Scientist: The target is a DUF4259 domain-containing protein from Actinomycetes, with this sequence: MGAWGVGPFENDGAMDFVADLRAGDFNLDGLAWAFEDEEYLEVDGGQMALALAEVAVAIRRNAPSPVSDLDLSAVAVHFTPENVAFIHAQVKRTLSDAEHSELYELWEETPDFEAWLTVSRRILQQLSPS

The starting minibinder is: SEAEDKELKRIDRELSYRRIRNAKSRIFGDAKRRNAGSSGPEFKAALDAAFAEYVAVYREIQAERKKFRKMLKARKEAREQ

Predicted complex (target, then binder):
């Protein structure tokens, strides 16, 4: 799955979109391809969902960026209420079960599953509608 | 058997992910080499085109995986009747 830790940015899927965020080229509609299968979310989609959620949480809480060299004020325009709700829904899918989320399935097979699930559920809770 | 299906699923996932990774490396590598001397806007346009090509390949591979998952689901349902 191209991951080296349980955090939302410790994987290849998250780091791919981070370059676009840093360059100012981010467009959530351009990432829709990763989420288009409504019955099964592939690994890349799950990784993107969690990474996007962590950025959204940092923006919502006016916290430091979760990644280096990322100006949250420059990207905040992309995290509209509609986009945040969409991201929240994709995180829910990611954390639902192994039948509907490939990322869940892969982590469930590892000794780090509970740590990953704890980190990821905290992100989901922090992104809940206010 | 259920054990055989779990192994087939693991193999399909590993082969598909390898194909996706290799396609990404090839598509972006080719684009970067062909455009090494290009201006910022021209280089960005080349990478945008490479990204579109990569997404098309990704979708094709994931469509194959979807057919495979449906086959495994049918096999499971047959065992449970």
């Amino acid at each position: 799955m191209g991951a080296w830790g349980v955090g939302p940015f410790e994987n290849d899927g998250a780091m791919d979109f981070v370059a676009d965020l840093r360059a100012g080229d981010f467009n959530l509609d351009g990432l829709a391809w990763a989420f288009e299968d409504e019955e099964y979310l592939e690994v890349d989609g799950g990784q993107m969902a969690l990474a996007l959620a962590e950025v959204a949480v940092a923006i919502r809480r006016n916290a430091p960026s979760p990644v280096s060299d990322l100006d949250l004020s420059a990207v905040a325009v992309h995290f509209t209420p509609e986009n945040v709700a969409f991201i929240h829904a994709q995180v829910k899918r990611t954390l639902s079960d192994a039948e509907h989320s490939e990322l869940y399935e892969l982590w469930e097979e590892t000794p780090d599953f509970e740590a990953w699930l704890t980190v990821s559920r905290r992100i989901l809770q922090q992104l809940s509608p206010s | 058997s259920e054990a055989e299906d779990k192994e087939l699923k693991r193999i399909d996932r590993e082969l598909s992910y390898r194909r996706i990774r290799n396609a990404k490396s090839r598509i972006f590598g080719d684009a970067k080499r062909r455009n090494a001397g290009s201006s910022g806007p021209e280089f960005k346009a080349a990478l945008d085109a490479a990204f579109a090509e990569y997404v098309a390949v990704y979708r094709e591979i994931q469509a194959e995986r979807k057919k495979f998952r449906k086959m495994l689901k049918a096999r499971k349902e047959a065992r449970e009747q």

Colleague: All structures and effects on binding here are a prediction model's best guesses, not measurements.

Scientist: What does R59P do to the binder?

Colleague: It comes out behind in the prediction. R59, in helix 2, forms a salt bridge with the target's E36, and the mutant has no reliable pose. Proline removes the charge and probably disrupts the helix too.

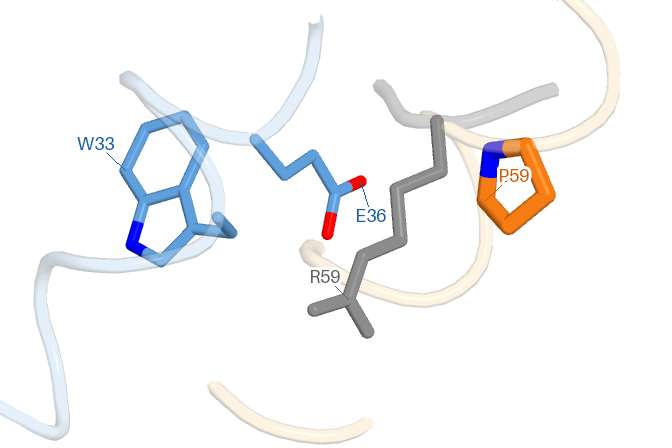
R59P laid onto the earlier pose near target W33 and E36, with the old side chain gray, the new one orange and target residues blue. Here and below, any dashes link polar atoms that lie close in one sampled model; the text counts only contacts that most of the models share.

Scientist: And F51M/R59T/R69P?

Colleague: A poorer predicted binder, again without a dependable pose. In the incumbent, still the starting design, these helix 2 residues all meet the target: F51 at W33, R59 at E36, and R69 at D37 and Y40. Lost charges and a helical proline are plausible culprits, but they can't be separated.

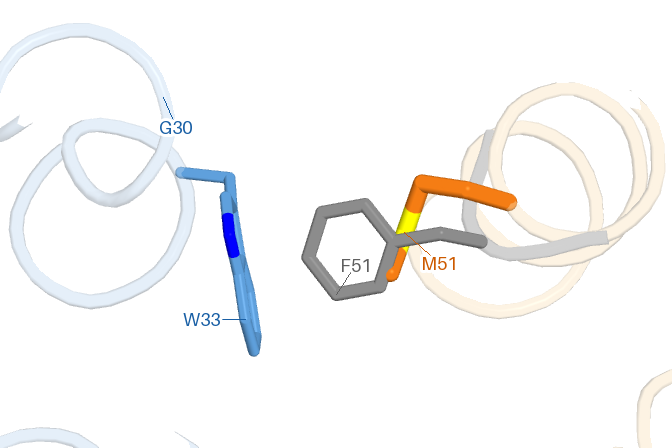
F51M laid onto the earlier pose, with target G30 and W33.

Scientist: What about K44S?

Colleague: The predicted effect is neutral, so the incumbent stays. Serine gives up the salt bridge from helix 2 to the target's D25, which seems dispensable.

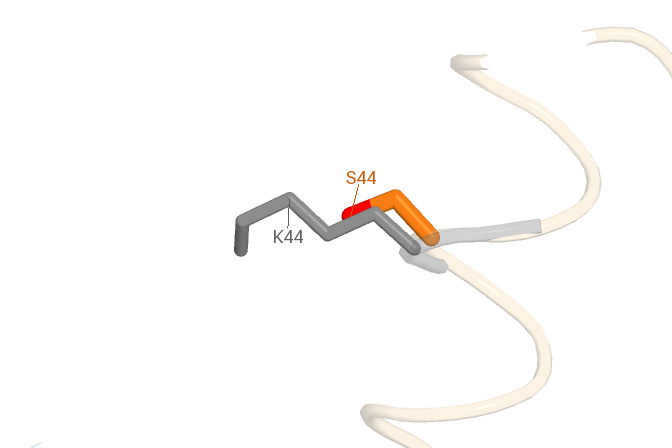
K44S, with the old binder laid onto the new pose and no target residue close enough to draw.

Scientist: How does V55D fare?

Colleague: It's computed to be unfavorable. V55 rests against the target's W33, while the mutant finds no convincing pose. An aspartate is probably ill suited to an aromatic ring on an already acidic surface.

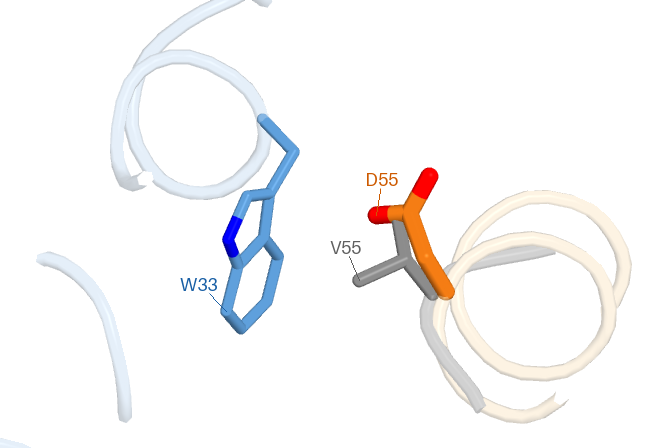
V55D laid onto the earlier pose, with target W33.

Scientist: R65F, further along helix 2?

Colleague: That falls behind in the prediction. Phenylalanine can't replace the arginine's salt bridge to the target's E102, and the pose becomes uncertain.

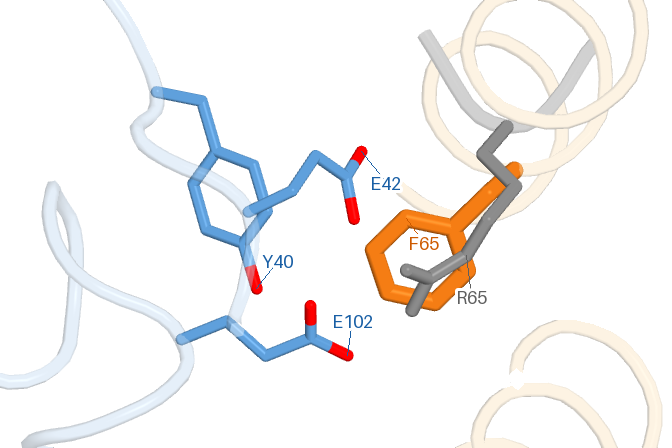
R65F with target Y40, E42 and E102.

Scientist: What happens with Q62M?

Colleague: It's a far better predicted binder and becomes the incumbent. Both side chains lie against the target's E42, and the binder's R13 actually stops leaning on target E102. Methionine may fit more snugly along the glutamate's carbon chain, but the contacts don't explain so large a gain.

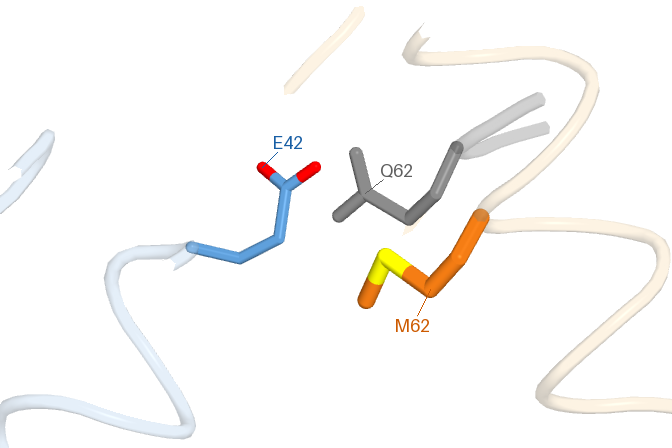
Q62M with target E42.

Scientist: And F51L on that background?

Colleague: It comes out level in the prediction and isn't kept. Leucine loses the phenylalanine's contact with target W33, and the binder's R13 loses a salt bridge to target E102. Apparently neither is essential.

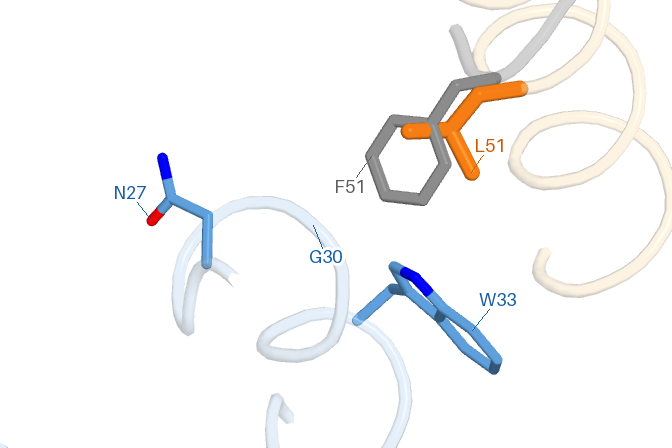
F51L with target N27, G30 and W33.

Scientist: What about Y58H?

Colleague: The predicted effect is positive, and it joins Q62M in the incumbent. Like tyrosine, histidine sits against the target's W33 and hydrogen-bonds to its D44. The binder's Y17, on helix 1, gains a hydrogen bond to D44 as well, perhaps because the smaller ring leaves it room.

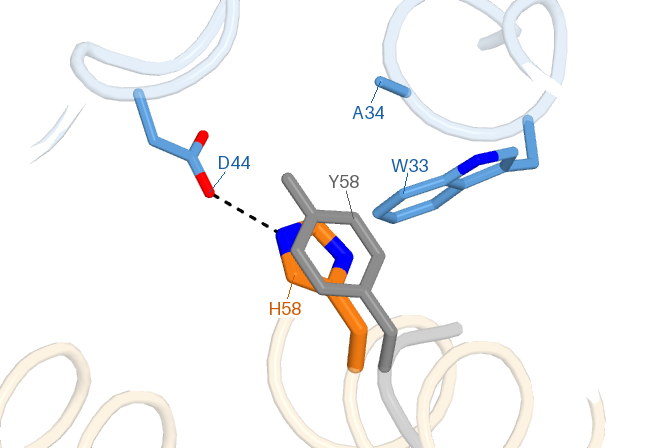
Y58H with target W33, A34 and D44.

Scientist: How about E7R/Y17K/K24R, all in helix 1?

Colleague: It lands far behind in the prediction, with no trustworthy pose. E7 has no lasting target contact, K24 pairs with target D20, and Y17 nestles against target M1, V43 and D44, hydrogen-bonding to D44's side chain and backbone. Losing that tyrosine looks costly, though this mutant can't isolate it.

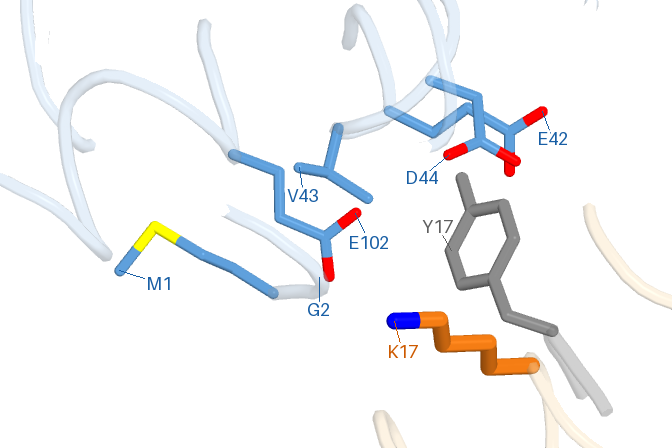
Y17K with target M1, V43, D44 and their neighbors.

Scientist: And S16H?

Colleague: It's computed to be unfavorable, though neither residue steadily touches the target. Next door, the binder's Y17 gives up target V43 and its hydrogen bonds to D44, bonding to D12 instead, while the binder's R13 gains salt bridges to target E105 and E109. The cost seems indirect, and these mixed changes don't settle its cause.

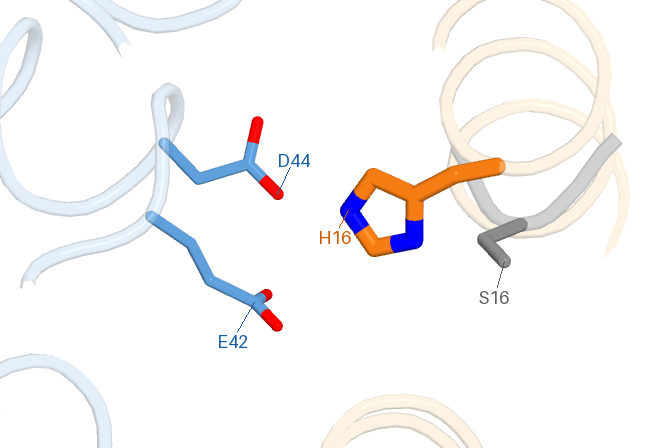
S16H with target E42 and D44.

Scientist: What does K24R/K32H/L47K give?

Colleague: A much poorer predicted binder. Position 24 switches its salt bridge from target D20 to D16, and the binder's R21 gains contacts with target D12 and D16. Position 32 stays off the interface, and K47 only grazes the target, as the leucine does. Nothing there accounts for the drop.

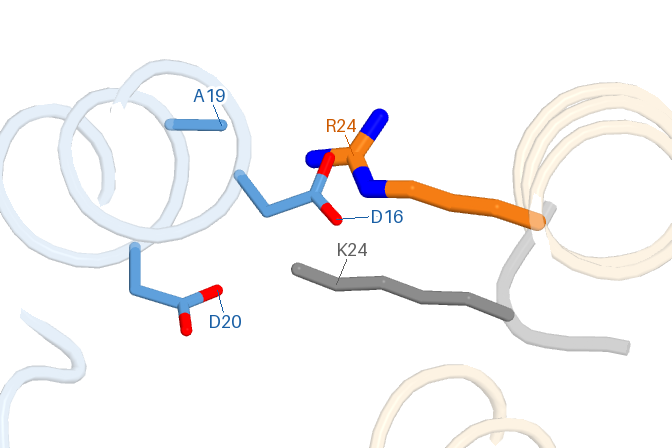
K24R with target D16, A19 and D20.

Scientist: What about Y17K alone?

Colleague: The predicted effect is strongly negative. Lysine forms a salt bridge with target D44 and a hydrogen bond to the backbone of M1, and the binder's R65 gains a bridge to target E42. But the ring's packing against M1, V43 and D44 disappears, as does the binder's H58 bond to D44. In this arrangement, charge pairing seems a poor substitute for the tyrosine's fit.

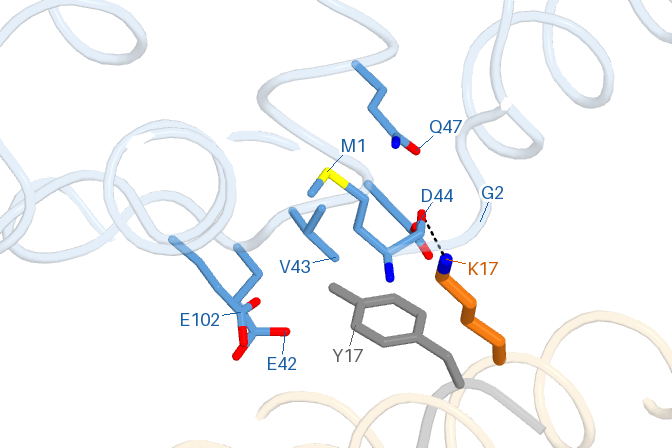
Y17K with target M1, V43, D44 and their neighbors.

Scientist: And F51K/Y54L/F68V, in helix 2?

Colleague: That comes out ahead in the prediction, and the incumbent takes all three. Positions 51 and 54 leave the target's W33, with K51 forming a salt bridge to its D20; position 68 has no steady contact either way. The binder's Y17 moves from target V43 and D44 to G2 and D12, and the binder's R21 also settles against D12. The new bridge suits this acidic surface, but no single substitution can take the credit.

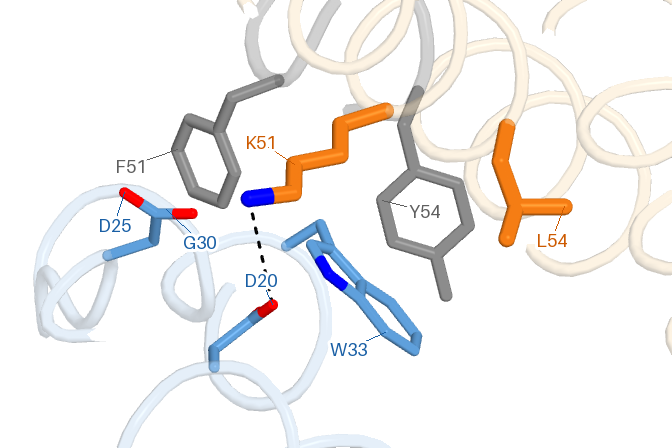
F51K and Y54L with target D20, D25, G30 and W33.

Scientist: How does Y17K/K24R/K70E do from there?

Colleague: It's computed to be about neutral, and the incumbent stands. K17 merely brushes target M1 and G2, losing the tyrosine's bond to D12. R24 keeps the bridge to target D16, and position 70 stays out of contact. The binder's R21 loses its hold on D12 and D16, and its D48 nears the like-charged target D25. Tyrosine may matter less now that it has left D44, though the accompanying substitutions could mask a cost.

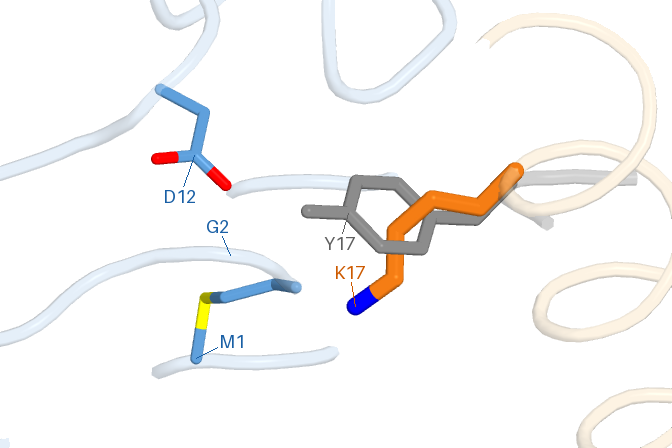
Y17K with target M1, G2 and D12.

Scientist: What about R69I?

Colleague: It's a far poorer predicted binder. Isoleucine still touches the target's Y40 but can't make the arginine's salt bridges to D37 and E42. The pose shifts, and the binder's Y17 and R21 lose target D12. New polar contacts elsewhere don't compensate, suggesting that this charge helps position the whole binder.

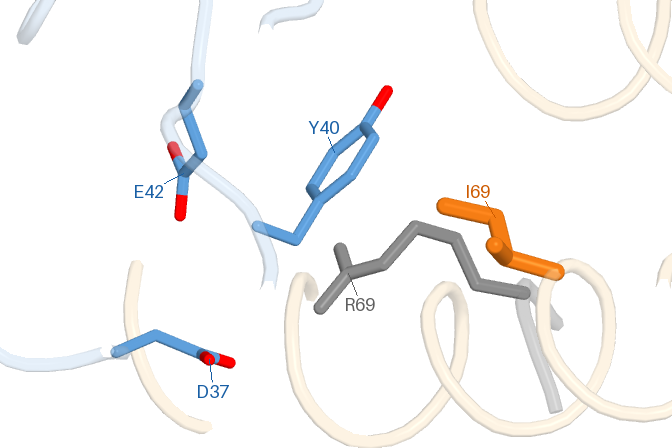
R69I with target D37, Y40 and E42.

Scientist: And K24A?

Colleague: The predicted effect is negative. Alanine loses the salt bridge to target D16, and the binder shifts, its Y17 and R21 again leaving target D12. A long, positive side chain here probably helps hold helix 1 in place.

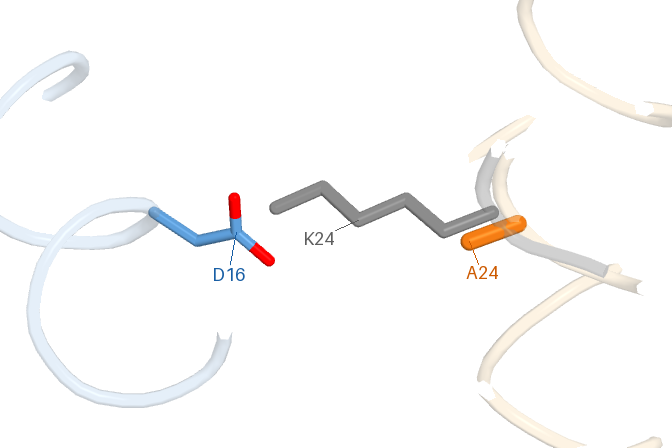
K24A with target D16.

Scientist: What does R34K do?

Colleague: The prediction is essentially unchanged, so it isn't adopted. This helix 1 position keeps its charge and has no persistent target contact with either residue.

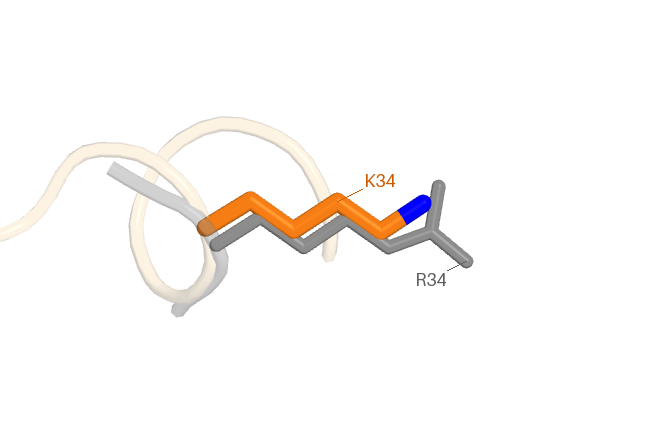
R34K, with no target residue close enough to draw.

Scientist: And R59H/M62I/K66R?

Colleague: It ties with the incumbent in the prediction and doesn't replace it. H59 stays against target W33 and trades the salt bridge to E36 for a hydrogen bond. I62 keeps the methionine's contact with W33 but not with E42, and R66 preserves the bridge to target D37. Similar chemistry seems to do much the same job.

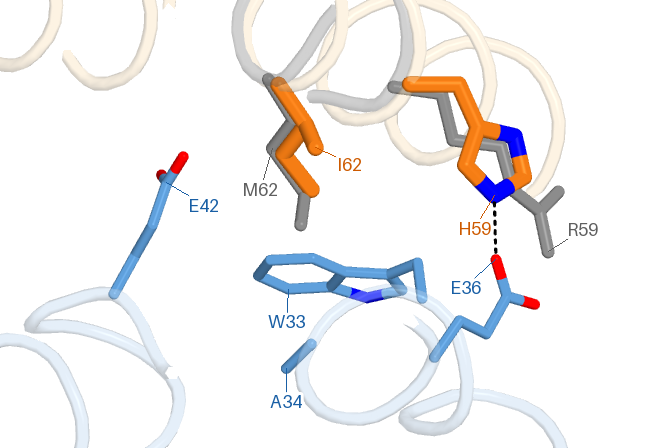
R59H and M62I with target W33, A34, E36 and E42.

Scientist: What about R65H?

Colleague: It's computed to be strongly unfavorable. Arginine bridges the target's E42 and E102, whereas histidine only skims Y40 and E102. The pose shifts, taking the binder's Y17 from target G2 and D12 to V43 and E102. As with phenylalanine, a ring here probably lacks the necessary reach and charge.

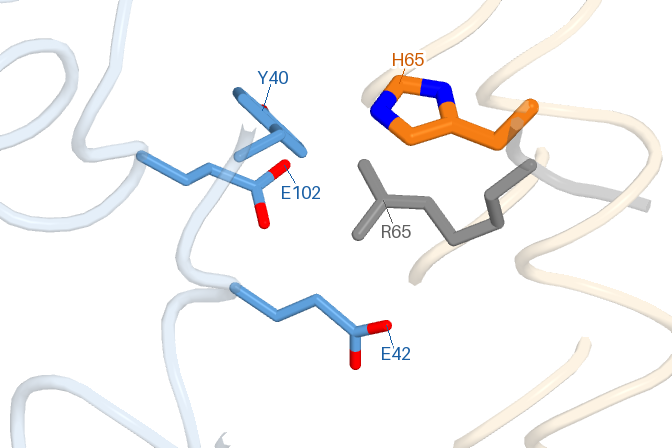
R65H with target Y40, E42 and E102.

Scientist: Which design is best overall?

Colleague: The incumbent, carrying F51K/Y54L/Y58H/Q62M/F68V. It's a far better predicted binder than the start, with a confidently modelled interface. Its sequence is: SEAEDKELKRIDRELSYRRIRNAKSRIFGDAKRRNAGSSGPEFKAALDAAKAELVAVHREIMAERKKVRKMLKARKEAREQ

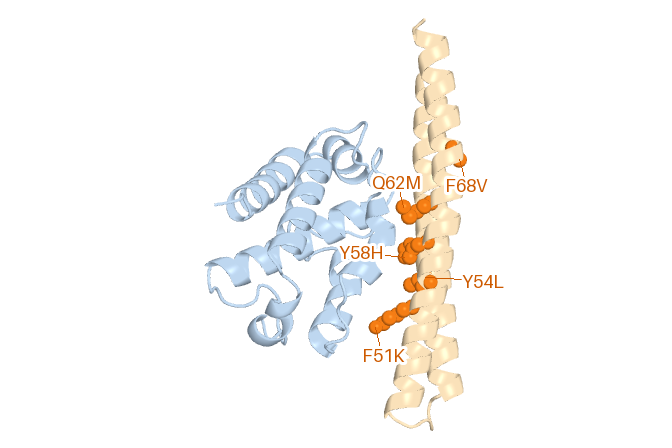
The final complex, with the target pale blue, the binder pale orange and side chains that differ from the start as orange spheres.

Scientist: So what does this target want from a binder?

Colleague: The predictions favor long, positive side chains facing its acidic residues. The clearest cases are the binder's R65 against target E42 and E102, R69 against D37 and E42, and K24 against D16. The binder's K9, R21, K51, R59 and K66 add salt bridges, though their individual value is less certain.

Around the target's W33, the predictions favor uncharged packing from binder V55, H58 and M62, with methionine preferred over glutamine and histidine over tyrosine. Tyrosine is the safer choice at binder position 17, especially when it sits against target D44.

They argue against proline in helix 2, aspartate at 55, and removing the charge at 24, 65 or 69. Extra positive charge is no guarantee, either: a new salt bridge may not make up for the packing it displaces.